Substitutions in an antibody Fv designed against a Flexivirga ribonuclease

The target was a ribonuclease from Flexivirga, possibly a single domain of it.

Target sequence: MKTLLPRLGYTIAAASLVAGVGIAGAEAPARAAGTLPSCALSSLPPEATTTANLIKQGGPFPYPNNDGVVFQNREGILPQQAASYYHEYTVKTPNSTTRGARRIVTGGTPLTSPPNWYYTGDHYASFCKITGV

Starting Fv, with heavy and light chains each numbered sequentially: VH: QVQLQESGAELVRPGASVKLSCKASGYTITEYLTNWVKQRPGQGLEWIGNIYTPKGTINYNQKFKDKATLTVDKSSNTAYIQLSSPTSEDSAVYYCTRKNFYGMYWGQGTTLTVSA VL: DIQLTQSPALMSASPGEKVTMTCSASSSIRNIYWYQQKPRSSPKPWIYLNPNLASGVPARFSGSGSGTSYSLTISSMEAEDAATYYCQQFGEDSTTFGGGTKLELK

Structure prediction before any mutation:
């Protein structure tokens, strides 16, 4: 399954409308509220709770070379943050031989009690901010 | 608490197969990844391979594919590395490790000496 | 397979000096770990998931870098910092270590 990729390197024209300045390069619109939908941990697949508990314990993780790696947020769906702010962890898909598309992404430190928790069920194409962790 | 207890120092003759052990406590070794690392005197760390029982996979550094055999015994909660046809180049400290949140958690190492 | 190249292989520093050592990757990587090893001892976690300091590591240590270029810095050398430092990353089914940087007290 292909996640929607951003545009083919098209430069989005950006405009400063206050002075009428036209800019050949594109400026992404400011992320207004920057608000993601919320999702209660209890409403997510039960494997999300399992992963959350492993994160709080500091592992060990069942996908040991994948779980905990930096999530780069290249598409900017999550709020912009410093390098290495986000870390991703697999949420198991039952009866799958692959890691599937489900992840928890944490933001901030300490890594075992991060201030921000996010869930994706579609391999980083969309997120919700987890509550009740 | 998590501990990795490796077997004691070994002195072997060239060609005499040797098997080093790594007993885990505080976790079930068949549920998590175990790595083996070699360090010759005065030299760096060299990854030998890993064994991951939940997926039934064993991966080797190509250099060690014909030298090392990795196994796990669930009943004793112990990982093993067997070295075939040892030579003086196999004289080293051998570490078992497992990955935790902070990287590799290391056993104390087993010194293997292969004498003529 | 990812190759990690540490530079320099050997260096020395006097107490109070700033120390910087590097770890270069053959392609972009997402996680670098650093270990400190003293003679006759197992390596110790030092920096995990760069740039996070392991427990008990003095604040004079820091990690930096991204992509293919990473550094470990000691802001002010202390005698106890003399050791060999290894960088390390986890591949999909493998593990790679750098060759190490031996840091000696001058």

All structures and effects on binding were computational predictions, and none was measured.

Round 1. The heavy F101L variant showed improved predicted binding. In CDR-H3, Phe101 had lain against target Gly58, Phe61, Tyr89, Leu111 and Thr112, with a main-chain hydrogen bond to Gly58. Leucine kept that bond and the packing with Gly58, Phe61 and Leu111, but lost Tyr89 and Thr112. Light Arg30 also gained contact with target Gln72, and light Leu49 with Gly68. A smaller hydrophobic side chain may have let the Fv settle more closely. This variant became the working design.

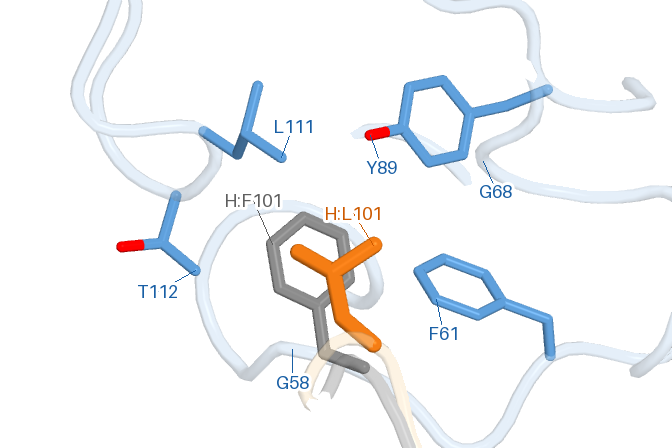
Heavy F101L beside target Gly58, Phe61, Gly68, Tyr89, Leu111 and Thr112, with the old side chain gray, the new one orange and target residues blue. Each close-up shows one of several predicted models, with close polar atoms joined by dashes; the text follows the consensus of the predictions, so the two can differ.

Round 2. With heavy E31D in place, predicted binding was far worse. Glu31 in CDR-H1 had only grazed target Pro60, yet the variant could not be placed reliably on the target. So marginal a contact did not explain the loss, and Glu31 was retained.

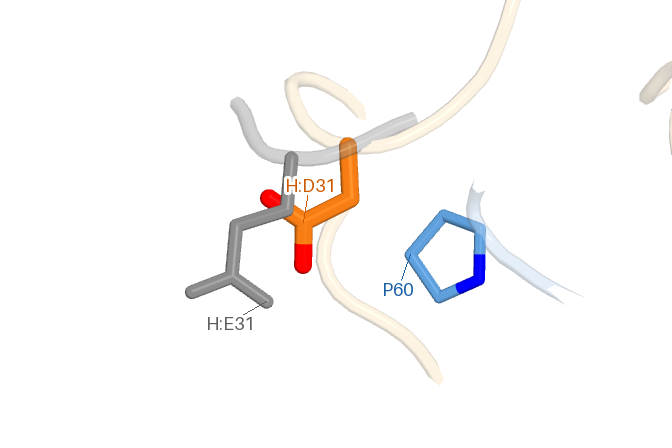
Heavy E31D near target Pro60.

Round 3. Light R30K severely undermined the modelled interaction. Arg30 in CDR-L1 had rested against target Val69 and Gln72, hydrogen-bonded to the Val70 backbone and formed a salt bridge with Glu88. Lysine gave no dependable pose. Since it preserved the charge, a positive group alone was evidently insufficient here, and the substitution was dropped.

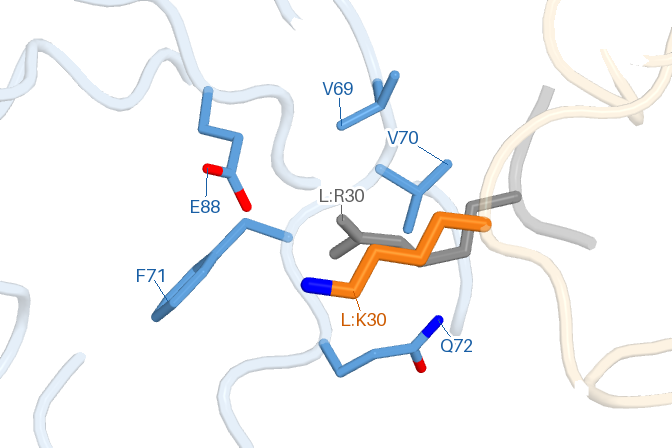
Light R30K among target Val69, Val70, Phe71, Gln72 and Glu88.

Round 4. The computed verdict on heavy Y52D was greatly reduced binding. Tyr52 in CDR-H2 had hydrogen-bonded to the backbone of target Phe61 and packed against Pro64. No credible complex emerged with aspartate, which probably lacked both the reach for that bond and a nonpolar face to cover the proline. Tyr52 stayed.

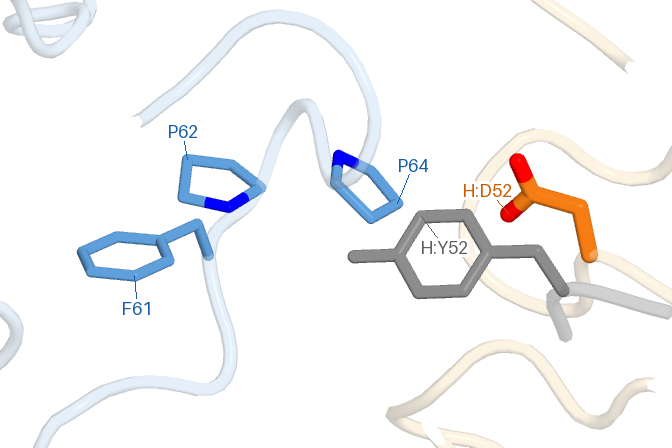
Heavy Y52D, laid onto the earlier design's pose, with target Phe61, Pro62 and Pro64.

Round 5. The binding prediction for heavy L33Q with light I29V and P51D was a gain. Heavy Leu33 in CDR-H1 had packed against target Pro64, whereas glutamine brushed both Pro64 and Asn65, bringing an amide near a polar partner. Light Val29 in CDR-L1 grazed Gln72, where isoleucine had made no stable contact. Light Asp51 in CDR-L2 lightly met Ala83 as well as Ser84, which proline had already skimmed.

The pose shifted. Heavy Lys99 gained packing with target Pro64, light Asn31 a hydrogen bond to the Val70 backbone, and light Asn50 one to Ser84. Heavy Leu101 lost its bond and packing with Gly58, and light Arg30 left Gln72. The benefit may have come from this reseating, but no single substitution could be credited. All three entered the working design.

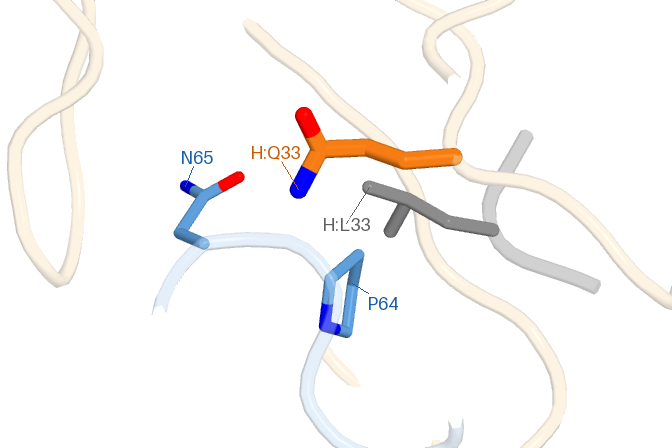
Heavy L33Q beside target Pro64 and Asn65.

Round 6. The light N31S variant showed better modelled binding. Asn31 in CDR-L1 had contacted target Val69 and hydrogen-bonded to the Val70 backbone. Serine kept only the hydrogen bond, while neighbouring light Arg30 lost its own bond to Val70. With contacts lost rather than gained, the cause was unclear, although a compact hydroxyl may have met this backbone with less crowding. Ser31 was carried forward.

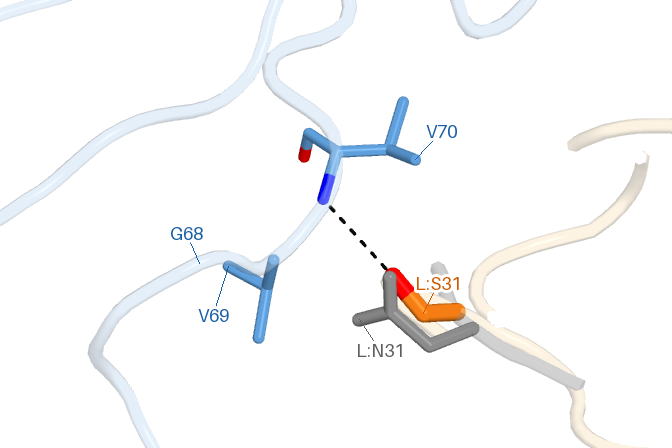
Light N31S alongside target Gly68, Val69 and Val70.

Round 7. With heavy M104V in place, the Fv was expected to bind less well. Neither residue at this CDR-H3 position made lasting contact with the target, and heavy Leu101 even gained packing with target Gly58 and Tyr89. The contacts therefore did not account for the decline, though a shorter, β-branched side chain might have altered the loop's support. Met104 was kept.

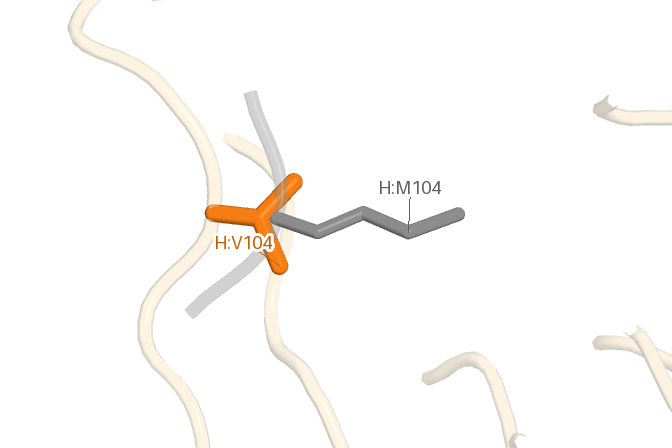
Heavy M104V, with no target residue close enough to be drawn.

Round 8. Heavy Y32D with light R30G and L49Y sharply weakened the predicted interaction. Heavy Tyr32 had covered target Pro60, and light Leu49 in CDR-L2 had lain against His87. Light Arg30 had contacted Val69 and hydrogen-bonded to the Asn65 backbone, though it sat near the like charge of target Arg99. The variant had no trustworthy pose. Losing the ring over Pro60, loosening CDR-L1 with glycine or crowding His87 could each have contributed. None of the three was adopted.

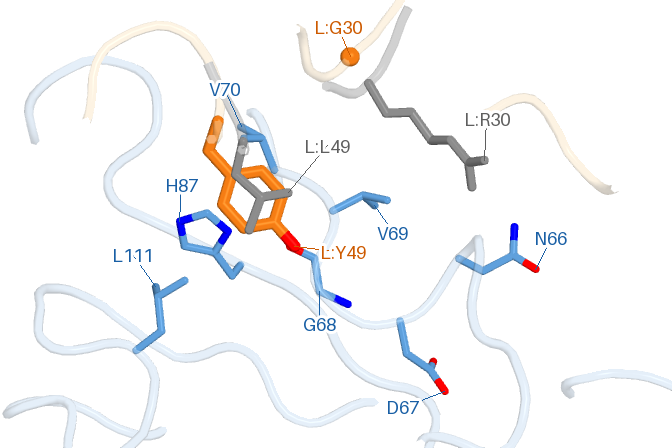
Light L49Y and R30G with target Asn66, Asp67, Gly68, Val69, Val70, His87 and Leu111.

Round 9. The modelled verdict on heavy K99R with light D51N and G91S was much poorer binding. Heavy Lys99 in CDR-H3 had packed against target Pro64 and hydrogen-bonded to its backbone. Light Gly91 in CDR-L3 had bonded through its main chain to Asn65, while light Asp51 only skimmed Ala83 and Ser84. No reliable placement was found. Added bulk at heavy 99 or light 91 may have disturbed the fit around Pro64 and Asn65, but the effects were not separable, and the set was discarded.

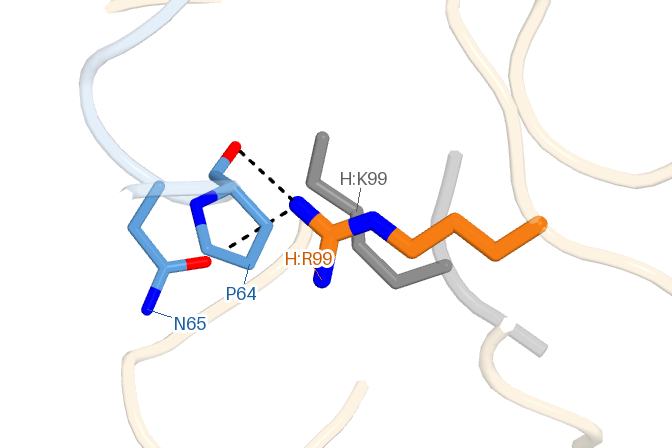
Heavy K99R beside target Pro64 and Asn65.

Round 10. The computed call for heavy E31D, now in the updated working design, was essentially no change. Aspartate packed against target Pro60, which glutamate had only grazed. The contrast with round 2 suggested that tolerance depended on the rest of the Fv, or that the earlier prediction was fragile. Glu31 remained.

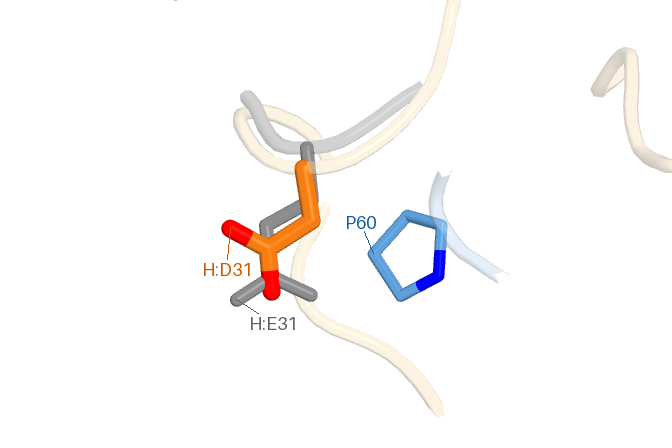
Heavy E31D next to target Pro60.

Round 11. The heavy K55N variant showed roughly unchanged predicted binding. Lys55 in CDR-H2 had leaned on target Tyr63, whereas the shorter asparagine made no persistent contact. That packing thus appeared to contribute little on balance. The working design kept lysine.

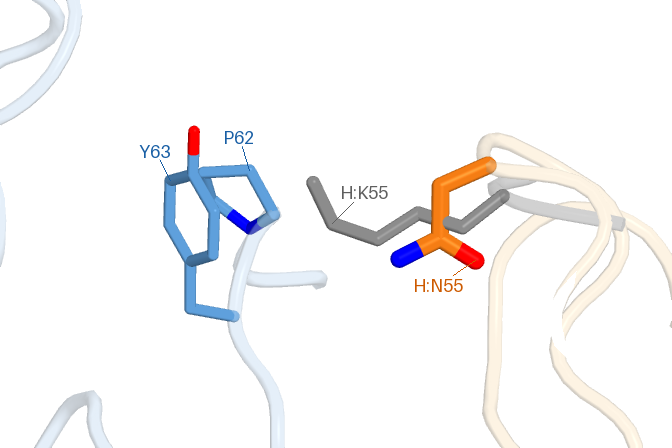
Heavy K55N near target Pro62 and Tyr63.

Round 12. With heavy K55Y and Y102L and light L49R in place, modelled binding was worse. Heavy Tyr55 left target Tyr63 to lie along Pro60, Phe61 and Pro62, hydrogen-bonding to the Pro60 backbone. Heavy Leu102 in CDR-H3 lost tyrosine's faint contact with Thr112. Light Arg49 exchanged His87 for packing with Val70 and a hydrogen bond to Ser84.

The pose moved, bringing heavy Pro54 against target Pro60 and light Glu92 into a salt bridge with target Arg99. However, heavy Tyr32 lost Pro60, heavy Leu101 lost Phe61, and heavy Gln33 lost a hydrogen bond it had been making to Asn65. The new contacts apparently did not compensate for those displaced. The responsible substitution was not isolated, and none was retained.

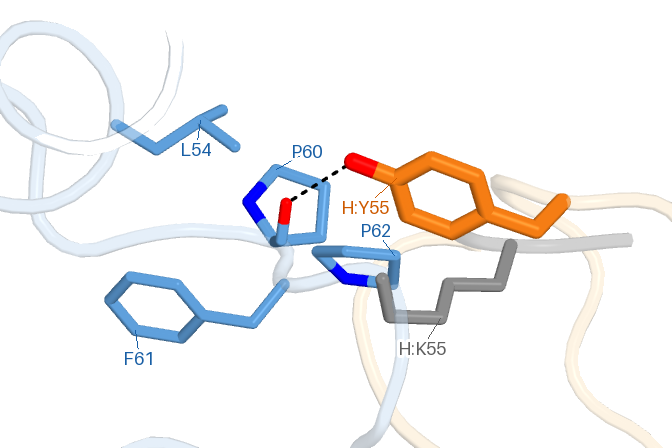
Heavy K55Y, with the old binder laid onto the new pose, near target Leu54, Pro60, Phe61 and Pro62.

Round 13. Heavy E31V and L101T with light S31I strongly undermined the computed interaction. Heavy Glu31 had grazed target Pro60, heavy Leu101 had packed against Phe61 and Leu111, and light Ser31 had hydrogen-bonded to the Val70 backbone. The variant could not be positioned with confidence. Threonine offered less hydrophobic surface and isoleucine had no hydroxyl, so either could have been costly, and a role for valine was not excluded. The working design was unaltered.

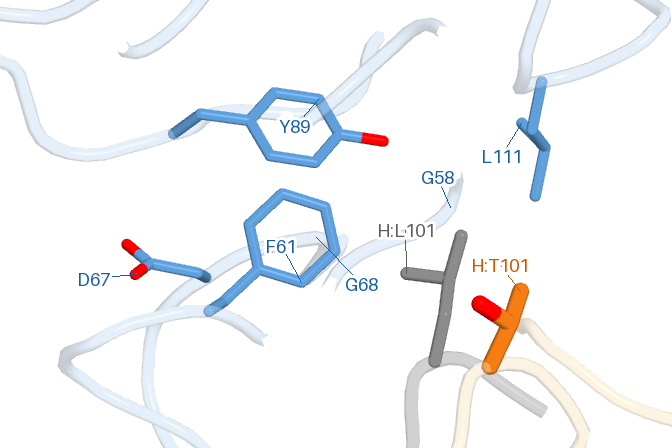
Heavy L101T, laid onto the earlier design's pose, with target Gly58, Phe61, Asp67, Gly68, Tyr89 and Leu111.

Round 14. The predicted verdict on light R30S was improved binding. Serine settled against target Val70, giving up arginine's contact with Val69 and its hydrogen bond to the Asn65 backbone. By this stage Arg30 no longer paired with Glu88 and lay near target Arg99, so removing its charge plausibly relieved repulsion. Lysine in round 3 had kept the charge in an earlier background, and glycine in round 8 was confounded by other substitutions. Ser30 joined the working design.

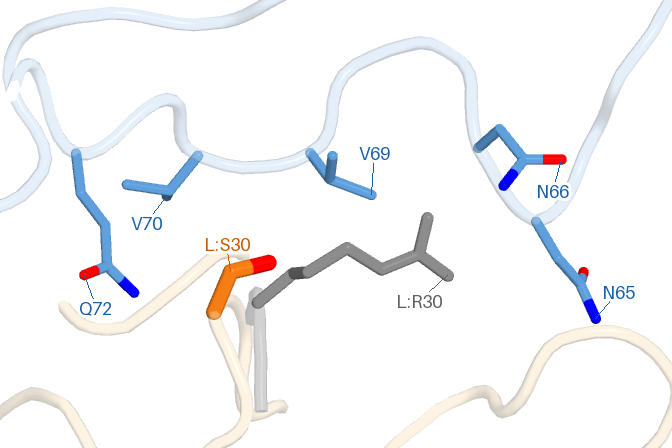
Light R30S among target Asn65, Asn66, Val69, Val70 and Gln72.

Round 15. The modelled call for heavy E31D in this background was again no appreciable change. Both acidic side chains rested against target Pro60, suggesting that their difference in length now mattered little. Glu31 was retained.

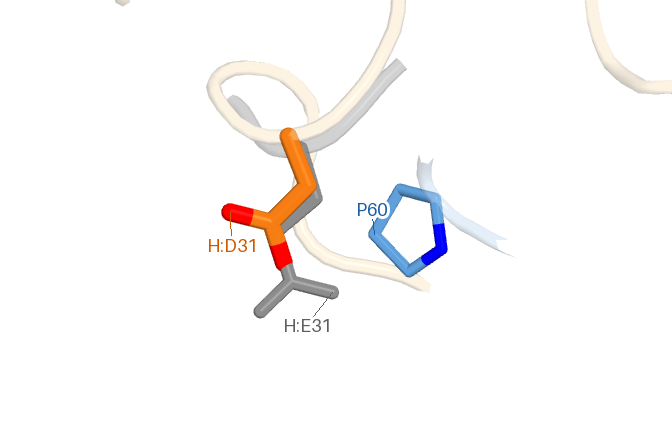
Heavy E31D beside target Pro60.

The best design was that of round 14, carrying heavy L33Q and F101L and light I29V, R30S, N31S and P51D. It was predicted to bind far better than the starting Fv, with a confidently modelled interface.

Final sequence: VH: QVQLQESGAELVRPGASVKLSCKASGYTITEYQTNWVKQRPGQGLEWIGNIYTPKGTINYNQKFKDKATLTVDKSSNTAYIQLSSPTSEDSAVYYCTRKNLYGMYWGQGTTLTVSA VL: DIQLTQSPALMSASPGEKVTMTCSASSSVSSIYWYQQKPRSSPKPWIYLNDNLASGVPARFSGSGSGTSYSLTISSMEAEDAATYYCQQFGEDSTTFGGGTKLELK

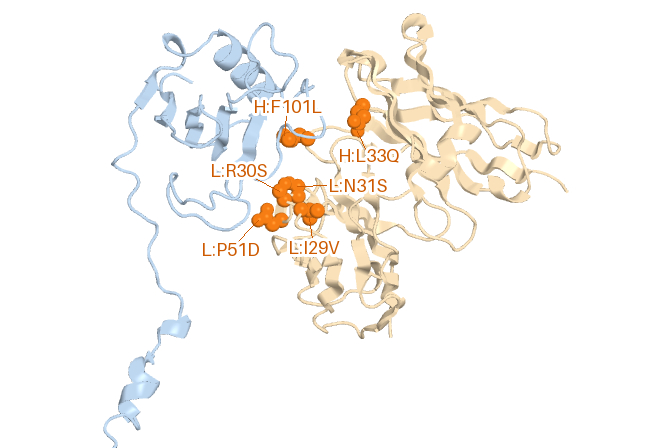
The final complex, with the target pale blue, the binder pale orange and side chains differing from the start shown as orange spheres.

Overall, the predictions favored a binder that followed the target loop from Pro60 to Val70. Its proline-rich stretch was covered by aromatic rings, with heavy Tyr32 on Pro60 and heavy Tyr52 on Pro62 and Pro64, the latter tyrosine also bonding to the Phe61 backbone. Target Phe61, Gly68 and Leu111 suited a medium-sized hydrophobic residue, leucine, at heavy 101. Light Tyr48 and Leu49 added packing against Leu111 and His87.

Hydrogen bonds ran from heavy Lys99 to the target Pro64 backbone, from heavy Gln33 and the light Gly91 main chain to Asn65, from light Glu92 to Asn66, and from light Asn50 to Ser84. Near Val70, the predictions favored small, neutral, polar residues at light 30 and 31. Heavy 31 accepted either acidic residue in the later designs, and heavy 55 tolerated asparagine.

The predictions argued against aspartate at heavy 52, valine at heavy 104 and, in the final pose, positive charge at light 30. With less certainty, because the substitutions were combined, they disfavored removing the ring at heavy 32, placing a polar residue at heavy 101, enlarging heavy 99 or light 31, 49 or 91, and gaining new contacts at the expense of the established pose.